The starting design is a 94-residue helical minibinder that lays its first helix against a non-specific lipid-transfer protein from flowering plants (Mesangiospermae).

Target sequence: MLMRPGAMALTCPDVVKPLMQCVQYLIGEALLPAPACCDGVKQLKSMVTTPEDKRFACDCAKQAASHYPNLNDDAVRDLPNKCNSPISFPISKSIDCSTIG

Starting design: SLTKRAILLLVFLFVFIKDPELKKRVEEIIKEISKFHKKAEGMSRKEFEGKEPLLKEILELIEKLRVAVEEKDDVKEQKKYIKQIFEVAKKLNN

Co-folded model of the target and the binder:
Amino acid sequence: MLMRPGAMALTCPDVVKPLMQCVQYLIGEALLPAPACCDGVKQLKSMVTTPEDKRFACDCAKQAASHYPNLNDDAVRDLPNKCNSPISFPISKSIDCSTIG
Amino acid sequence: SLTKRAILLLVFLFVFIKDPELKKRVEEIIKEISKFHKKAEGMSRKEFEGKEPLLKEILELIEKLRVAVEEKDDVKEQKKYIKQIFEVAKKLNN
């Protein structure tokens, strides 16, 4: 889809589904994210455009990560840059999402 | 590891599951597998290898659950596979 419908609200499944291709990298069993994982990161970047969307996506990731305390924080933090797809909001289980402008 | 993979996949599926009771049961499964993960730190390689078939069975059931959640949106199948995963996860800690 070339443009997002104006009435469509971002949901937590929308945030998480693109990252399901990243499991091997996120658990530390691959040094680099696979092409499909990076396609997911690019998709996430394109969906998350406003400060509100960024805070919501941050909360979704943080809530999901709360069920997996052994997740590698470095892998999560480094993922966008390793995909050459830097995002303007942090992906971290330790950040205060209310600070995202 | 098979344990980390199972936990992360279940965390993803927890986000997708709509039924609150089923979400709660997936949380319980994550806790059981996480409990095993902590115990595994003290296991010999041979002891862990004895549990590996159970972890492989869990991963096969997780894939079936993923299909029931993402592709079929079939609550009856979701309940079936969640129950089966929980039964196998309890065996990890026996």
């Amino acid at each position: 889809m070339l443009m997002r419908p104006g009435a469509m609200a971002l949901t937590c499944p929308d945030v998480v589904k693109p990252l399901m291709q990243c499991v091997q990298y996120l658990i530390g069993e691959a040094l680099l994210p696979a092409p499909a994982c990076c396609d997911g990161v690019k998709q996430l970047k394109s969906m998350v455009t406003t400060p509100e969307d960024k805070r919501f996506a941050c909360d979704c990731a943080k809530q999901a990560a709360s069920h997996y305390p052994n997740l590698n924080d470095d892998a999560v933090r480094d993922l966008p840059n390793k995909c050459n797809s830097p995002i303007s909001f942090p992906i971290s289980k330790s950040i205060d999402c209310s600070t995202i402008g | 590891s098979l344990t980390k993979r199972a936990i992360l996949l279940l965390v993803f599926l927890f986000v997708f599951i709509k039924d609150p009771e089923l979400k709660k049961r997936v949380e319980e499964i994550i806790k059981e597998i996480s409990k095993f993960h902590k115990k595994a730190e003290g296991m010999s390689r041979k002891e862990f290898e004895g549990k590996e078939p159970l972890l492989k069975e869990i991963l096969e059931l997780i894939e079936k659950l993923r299909v029931a959640v993402e592709e079929k949106d079939d609550v009856k199948e979701q309940k079936k596979y969640i129950k089966q995963i929980f039964e196998v996860a309890k065996k990890l800690n026996n």

Along that helix, the binder's Leu8, Phe12, Val15 and Phe16 cover a largely nonpolar target surface that includes Pro13, Val16, Met20, Val23 and Ile27. Beside them, binder Ile7, Val11 and Phe14 meet the patch formed by target Ala64, His67 and Tyr68. All structures, and all effects of substitutions on binding, are computed rather than measured.

The first step puts tyrosine in place of the binder's Phe12 and leucine in place of Ile33, and by the model the variant is less likely to bind. Phe12 sits among target Val16, Leu19, Met20 and Val23, whereas Ile33, in the second helix, makes no lasting contact. The variant cannot be placed reliably, so the cause is unresolved. The starting design remains the incumbent, the best so far.

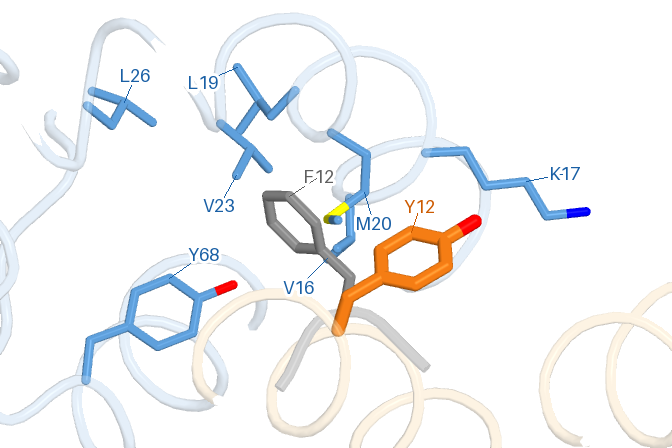
Tyrosine (orange) in place of binder Phe12 (gray), with target residues including Val16, Leu19, Met20 and Val23 in blue. Dashes in these pictures mark polar contacts in a single prediction; the text follows the consensus of the predictions, so the two can differ.

With phenylalanine in place of Leu8 and glutamate in place of Phe16, predicted binding becomes less likely. Leu8 nestles against target Val23, Leu26, Ile27 and Tyr68, and binder Phe16 covers target Pro13, Val16, Lys17 and Met20. Extra bulk or a new charge could disturb this packing, but no dependable structure shows which. Neither substitution is kept.

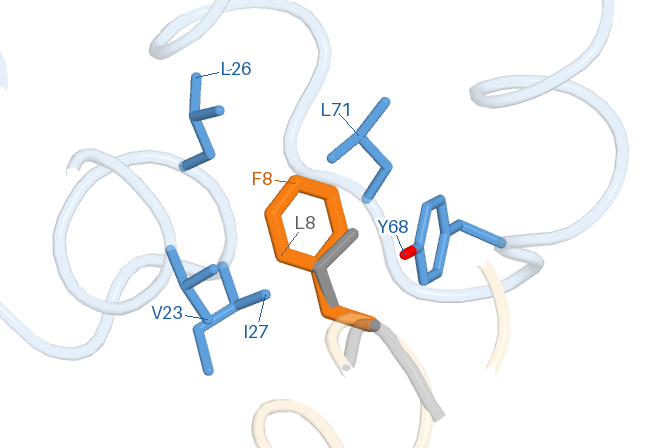
Phenylalanine in place of Leu8, with target Val23, Leu26, Ile27 and Tyr68.

Leucine in place of Lys4, with tyrosine in place of both Leu9 and Phe12, gives a design the model rates less likely to bind. In the incumbent's first helix, Lys4 rests on target Ile27, Leu9 grazes target Val23, and Phe12 occupies the middle of the interface. The new contacts are uncertain, and the starting design stays.

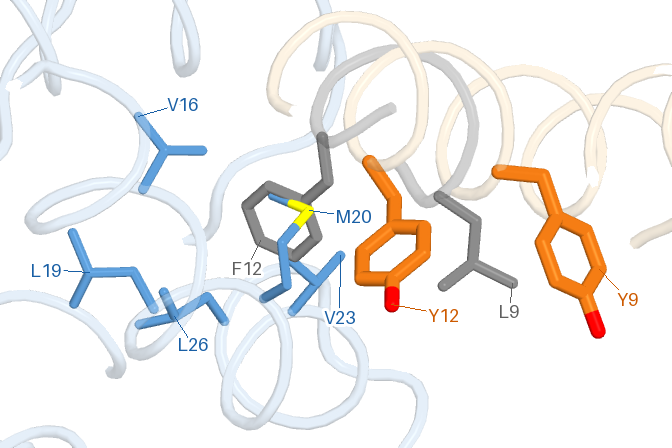
Tyrosines in place of Phe12 and Leu9, with target Val16, Met20 and Val23.

The next step combines leucine in place of Ile7, tyrosine in place of Phe12 and valine in place of Ile17, and binding is computed to be less likely. Ile7 leans on target Tyr68, while Ile17 lies in a binder loop without a regular partner. The variant has no trustworthy pose and is dropped. Tyr12 recurs in these setbacks, but always alongside other substitutions.

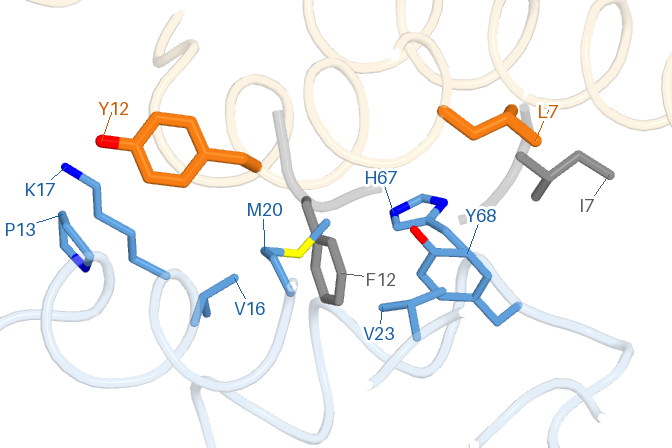
Tyrosine in place of Phe12 and leucine in place of Ile7, with target Val16, Met20 and Tyr68.

Leucine in place of Lys4, isoleucine in place of Leu8 and tyrosine in place of Leu9 make the design far more likely to bind, by the model. The binder shifts on the target. Leu4 contacts target Gln24 as well as Ile27, Ile8 trades target Leu26 and Ile27 for Met20 while keeping Val23 and Tyr68, and Tyr9 also settles on Met20. Binder Phe12 leaves target Val23 and gains Pro13 and Lys17, and binder Val11 gains target Tyr68. Hydrogen bonds from binder Ser1 and Arg5 to target Glu29 and Gln24 disappear, suggesting that better nonpolar packing outweighs them.

Leu4 and Tyr9 fare poorly when combined with Leu8 and Tyr12, so their value appears to depend on their neighbours. All three substitutions pass into the new incumbent.

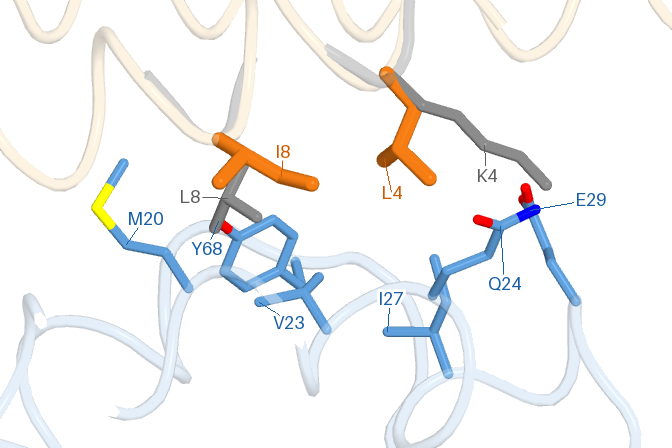
Isoleucine in place of Leu8 and leucine in place of Lys4, with the old binder laid onto the new pose beside target Met20, Val23, Gln24 and Ile27.

With isoleucine in place of Val11, glutamine in place of Phe14 and methionine in place of Val15, the model finds binding far less likely. In the incumbent's first helix, Val11 fits against target Ala64, His67 and Tyr68, Phe14 against target Gln63 and His67, and Val15 against target Cys12 and Val16. Crowding at the valine sites or loss of the aromatic ring may be responsible, though the variant's placement is uncertain. It is discarded.

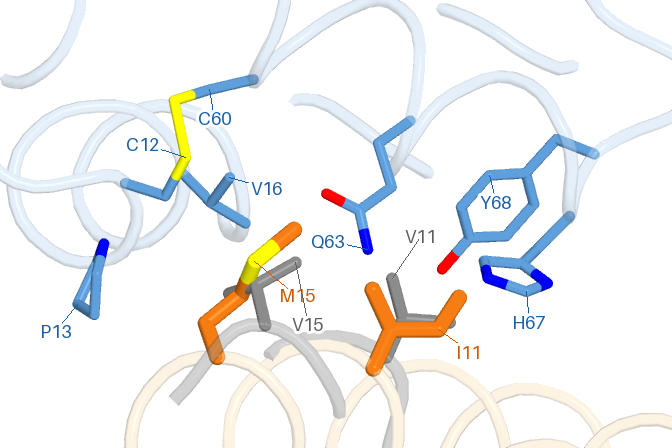
Methionine in place of Val15 and isoleucine in place of Val11, with target Cys12, Val16, His67 and Tyr68.

Tryptophan in place of Leu4, leucine in place of Tyr9 and asparagine in place of Ser34 leave the predicted chance of binding about the same. The large Trp4 ring spreads over target Ile27, Glu29, Tyr68 and Pro69, and Asn34, in the second helix, hydrogen-bonds to the backbone of target His67. However, Leu9 only brushes target Met20, and binder His37 loses its hydrogen bond to target Glu29. Gains and losses may cancel, and the incumbent stands.

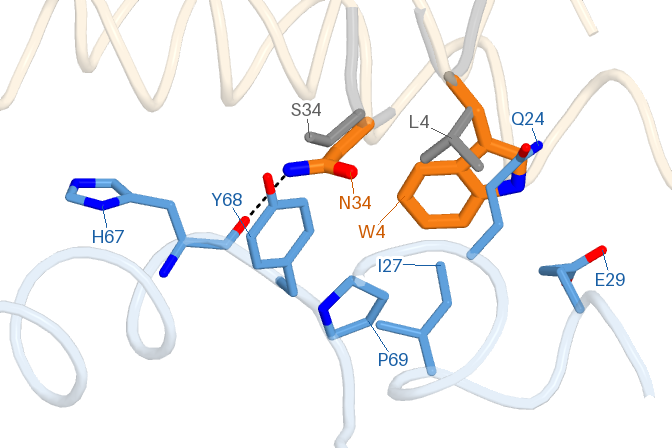
Tryptophan in place of Leu4 and asparagine in place of Ser34, with target Ile27, Glu29, His67, Tyr68 and Pro69.

A variant with glutamate in place of Phe16 and glycine in place of Ser34 is, by the model, about as likely to bind. In the shifted pose Phe16 touches only target Pro13, a contact that glutamate preserves, and Gly34 gives up just a glancing touch on target His67. The salt bridge from binder Glu70 to target Lys17 also vanishes without evident cost. The incumbent is retained.

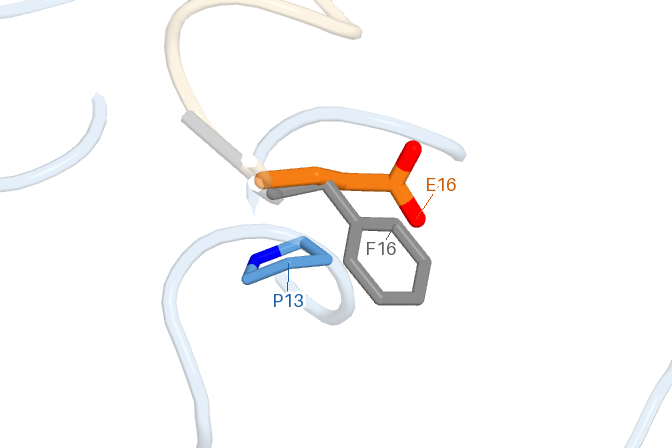
Glutamate in place of Phe16, with target Pro13.

Tyrosine in place of Phe12, aspartate in place of Glu27 and alanine in place of Glu70 yield a design computed to be far less likely to bind. In the incumbent, Phe12 lies on target Pro13, Val16, Lys17 and Met20, the second helix's Glu27 meets target His67, and the third helix's Glu70 pairs with target Lys17. Without a reliable pose the three effects cannot be separated, and the variant is set aside.

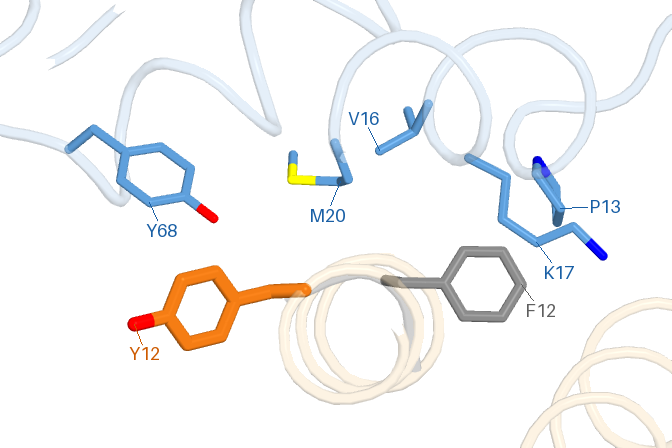
Tyrosine in place of Phe12, with target Pro13, Val16, Lys17 and Met20.

The following step puts valine in place of Ile7, lysine in place of Phe12 and arginine in place of Lys23, and modelled binding becomes far less likely. Ile7 contacts target Tyr68, while Lys23, in the second helix, hardly reaches target Gln63. A charged, flexible lysine is plausibly a poor replacement for the ring covering target Pro13 and Met20, but no firm structure supports that inference. Nothing carries forward.

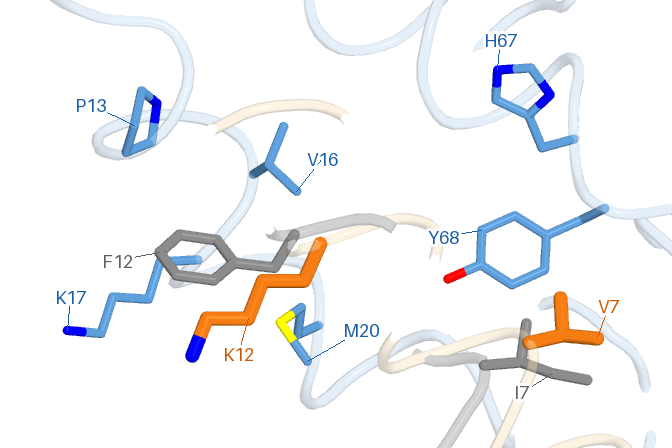
Lysine in place of Phe12 and valine in place of Ile7, with target Pro13, Lys17, Met20 and Tyr68.

With leucine in place of Val11 and tryptophan in place of Phe16, the design is far less likely to bind, by the model. Both enlarge first-helix side chains, one facing target Ala64, His67 and Tyr68, the other target Pro13. The new contacts are unclear, but a second loss involving a larger residue at position 11 suggests limited room there. The incumbent holds.

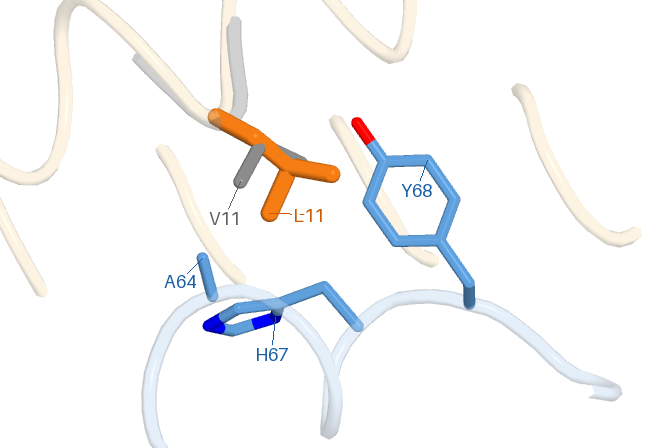
Leucine in place of Val11, with the variant laid onto the earlier design's pose beside target Ala64, His67 and Tyr68.

Tyrosine in place of Phe12 and valine in place of Ser34 make predicted binding more likely. Tyr12 keeps target Pro13, Lys17 and Met20 but not Val16, and binder Ile8 loses target Tyr68. Val34 and binder Lys38 now both press on target Pro69, whose ring suits a nonpolar partner. Because Tyr12 also appears in several losing variants, this second-helix contact is a plausible source of the gain, though neither substitution is tested alone. Both enter the incumbent.

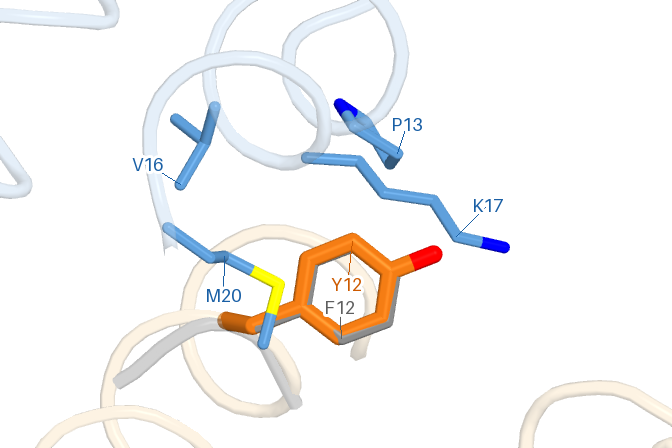
Tyrosine in place of Phe12, beside target Pro13, Val16, Lys17 and Met20.

Leucine in place of Ile7, aspartate in place of Glu27 and lysine in place of Glu41 leave the computed likelihood of binding essentially unchanged. Leu7 still meets target Tyr68, and Asp27 hydrogen-bonds to target His67 where glutamate rests against it. In the second helix, Lys41 removes a like-charge pairing with target Glu29 and skims target Asn70, with no net benefit. The incumbent is kept.

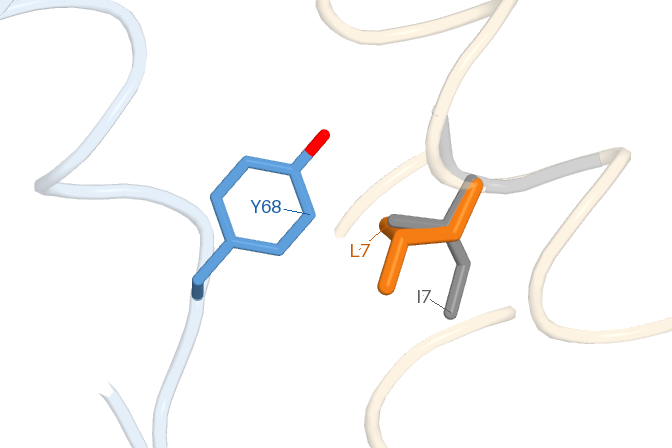
Leucine in place of Ile7, with target Tyr68.

With lysine in place of Leu4 and leucine in place of Tyr9, both starting residues, the model rates binding far less likely. The reversal removes the side chains that cover target Gln24, Ile27 and Met20, and leaves no dependable pose. Ile8 therefore seems insufficient without these partners. Since Leu9 is tolerated alongside Trp4 and Asn34, a nonpolar position 4 may matter more. Leu4 and Tyr9 stay.

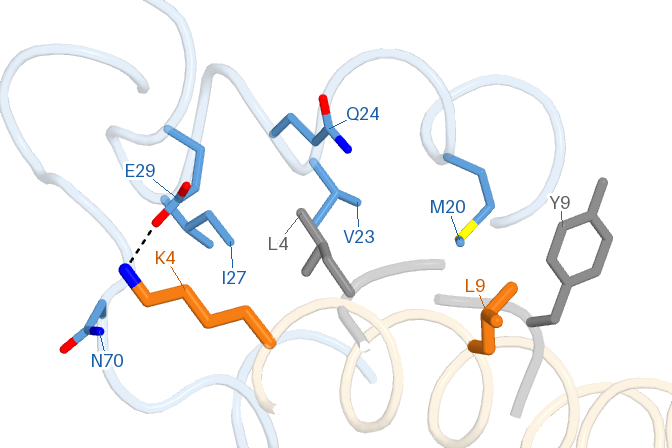
Lysine in place of Leu4 and leucine in place of Tyr9, with target Met20, Val23, Gln24 and Ile27.

Threonine in place of Ile8 and glutamine in place of Glu70 produce a variant predicted to be far less likely to bind. Ile8 sits on target Met20 and Val23, and Glu70 pairs with target Lys17. That salt bridge is lost harmlessly in an earlier step, which points toward the smaller, polar threonine, although both variants that replace Glu70 fare badly. The pose is too uncertain to decide, and both substitutions are rejected.

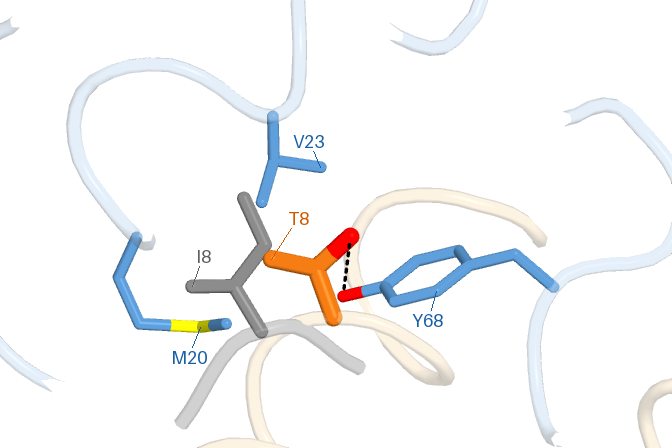
Threonine in place of Ile8, with target Met20, Val23 and Tyr68.

With aspartate in place of Glu27 and phenylalanine in place of His37, binding is about as likely as before, by the model. Asp27 again hydrogen-bonds to target His67. In the second helix, Phe37 exchanges a hydrogen bond to target Glu29 for packing against target Ile27 and Pro69, and binder Ile8 regains target Tyr68. The trade appears even, and the incumbent remains.

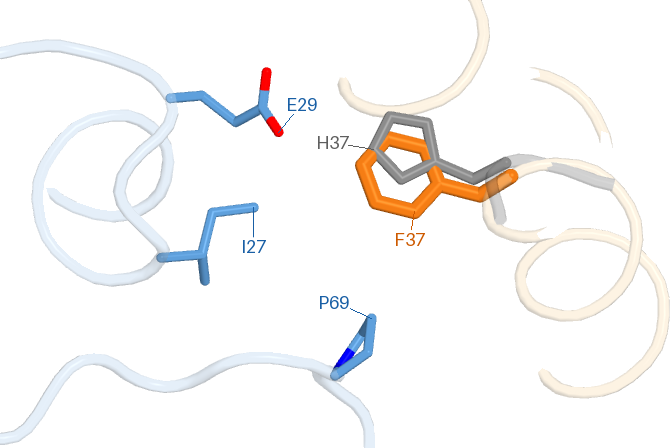
Phenylalanine in place of His37, with target Ile27, Glu29 and Pro69.

The best design overall carries Leu4, Ile8, Tyr9, Tyr12 and Val34. By the model it is far more likely to bind than the starting design, and its interface is predicted with confidence.

Final design: SLTLRAIIYLVYLFVFIKDPELKKRVEEIIKEIVKFHKKAEGMSRKEFEGKEPLLKEILELIEKLRVAVEEKDDVKEQKKYIKQIFEVAKKLNN

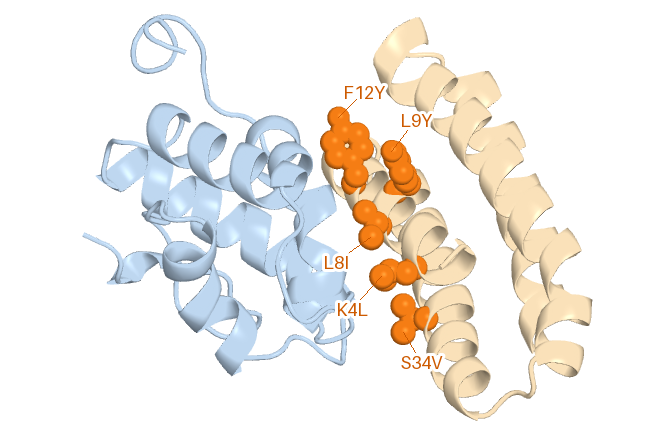
The whole final complex, with the target in pale blue, the binder in pale orange and the side chains that differ from the start as orange spheres.

Against this target, the predictions favor a helix with a closely fitted, mostly nonpolar face. That means a sizeable hydrophobic residue at binder position 4 over target Ile27, isoleucine at 8 on target Met20 and Val23, and tyrosine at 9 beside it. Position 12 suits an aromatic ring across target Pro13, Lys17 and Met20, with tyrosine favored only in designs that also carry Val34 against target Pro69. Compact valines at 11 and 15, isoleucine or leucine at 7 on target Tyr68, and phenylalanine at 14 on target His67 complete the face. Binder positions 27, 37 and 41 accept the alternatives tried, and 16 accepts glutamate in the shifted pose.

The predictions disfavor designs with lysine at 4 or 12, threonine or phenylalanine at 8, larger residues at 11, 15 or 16, glutamine at 14, or a replacement for Glu70. Each of these cautions rests on substitutions made in combination.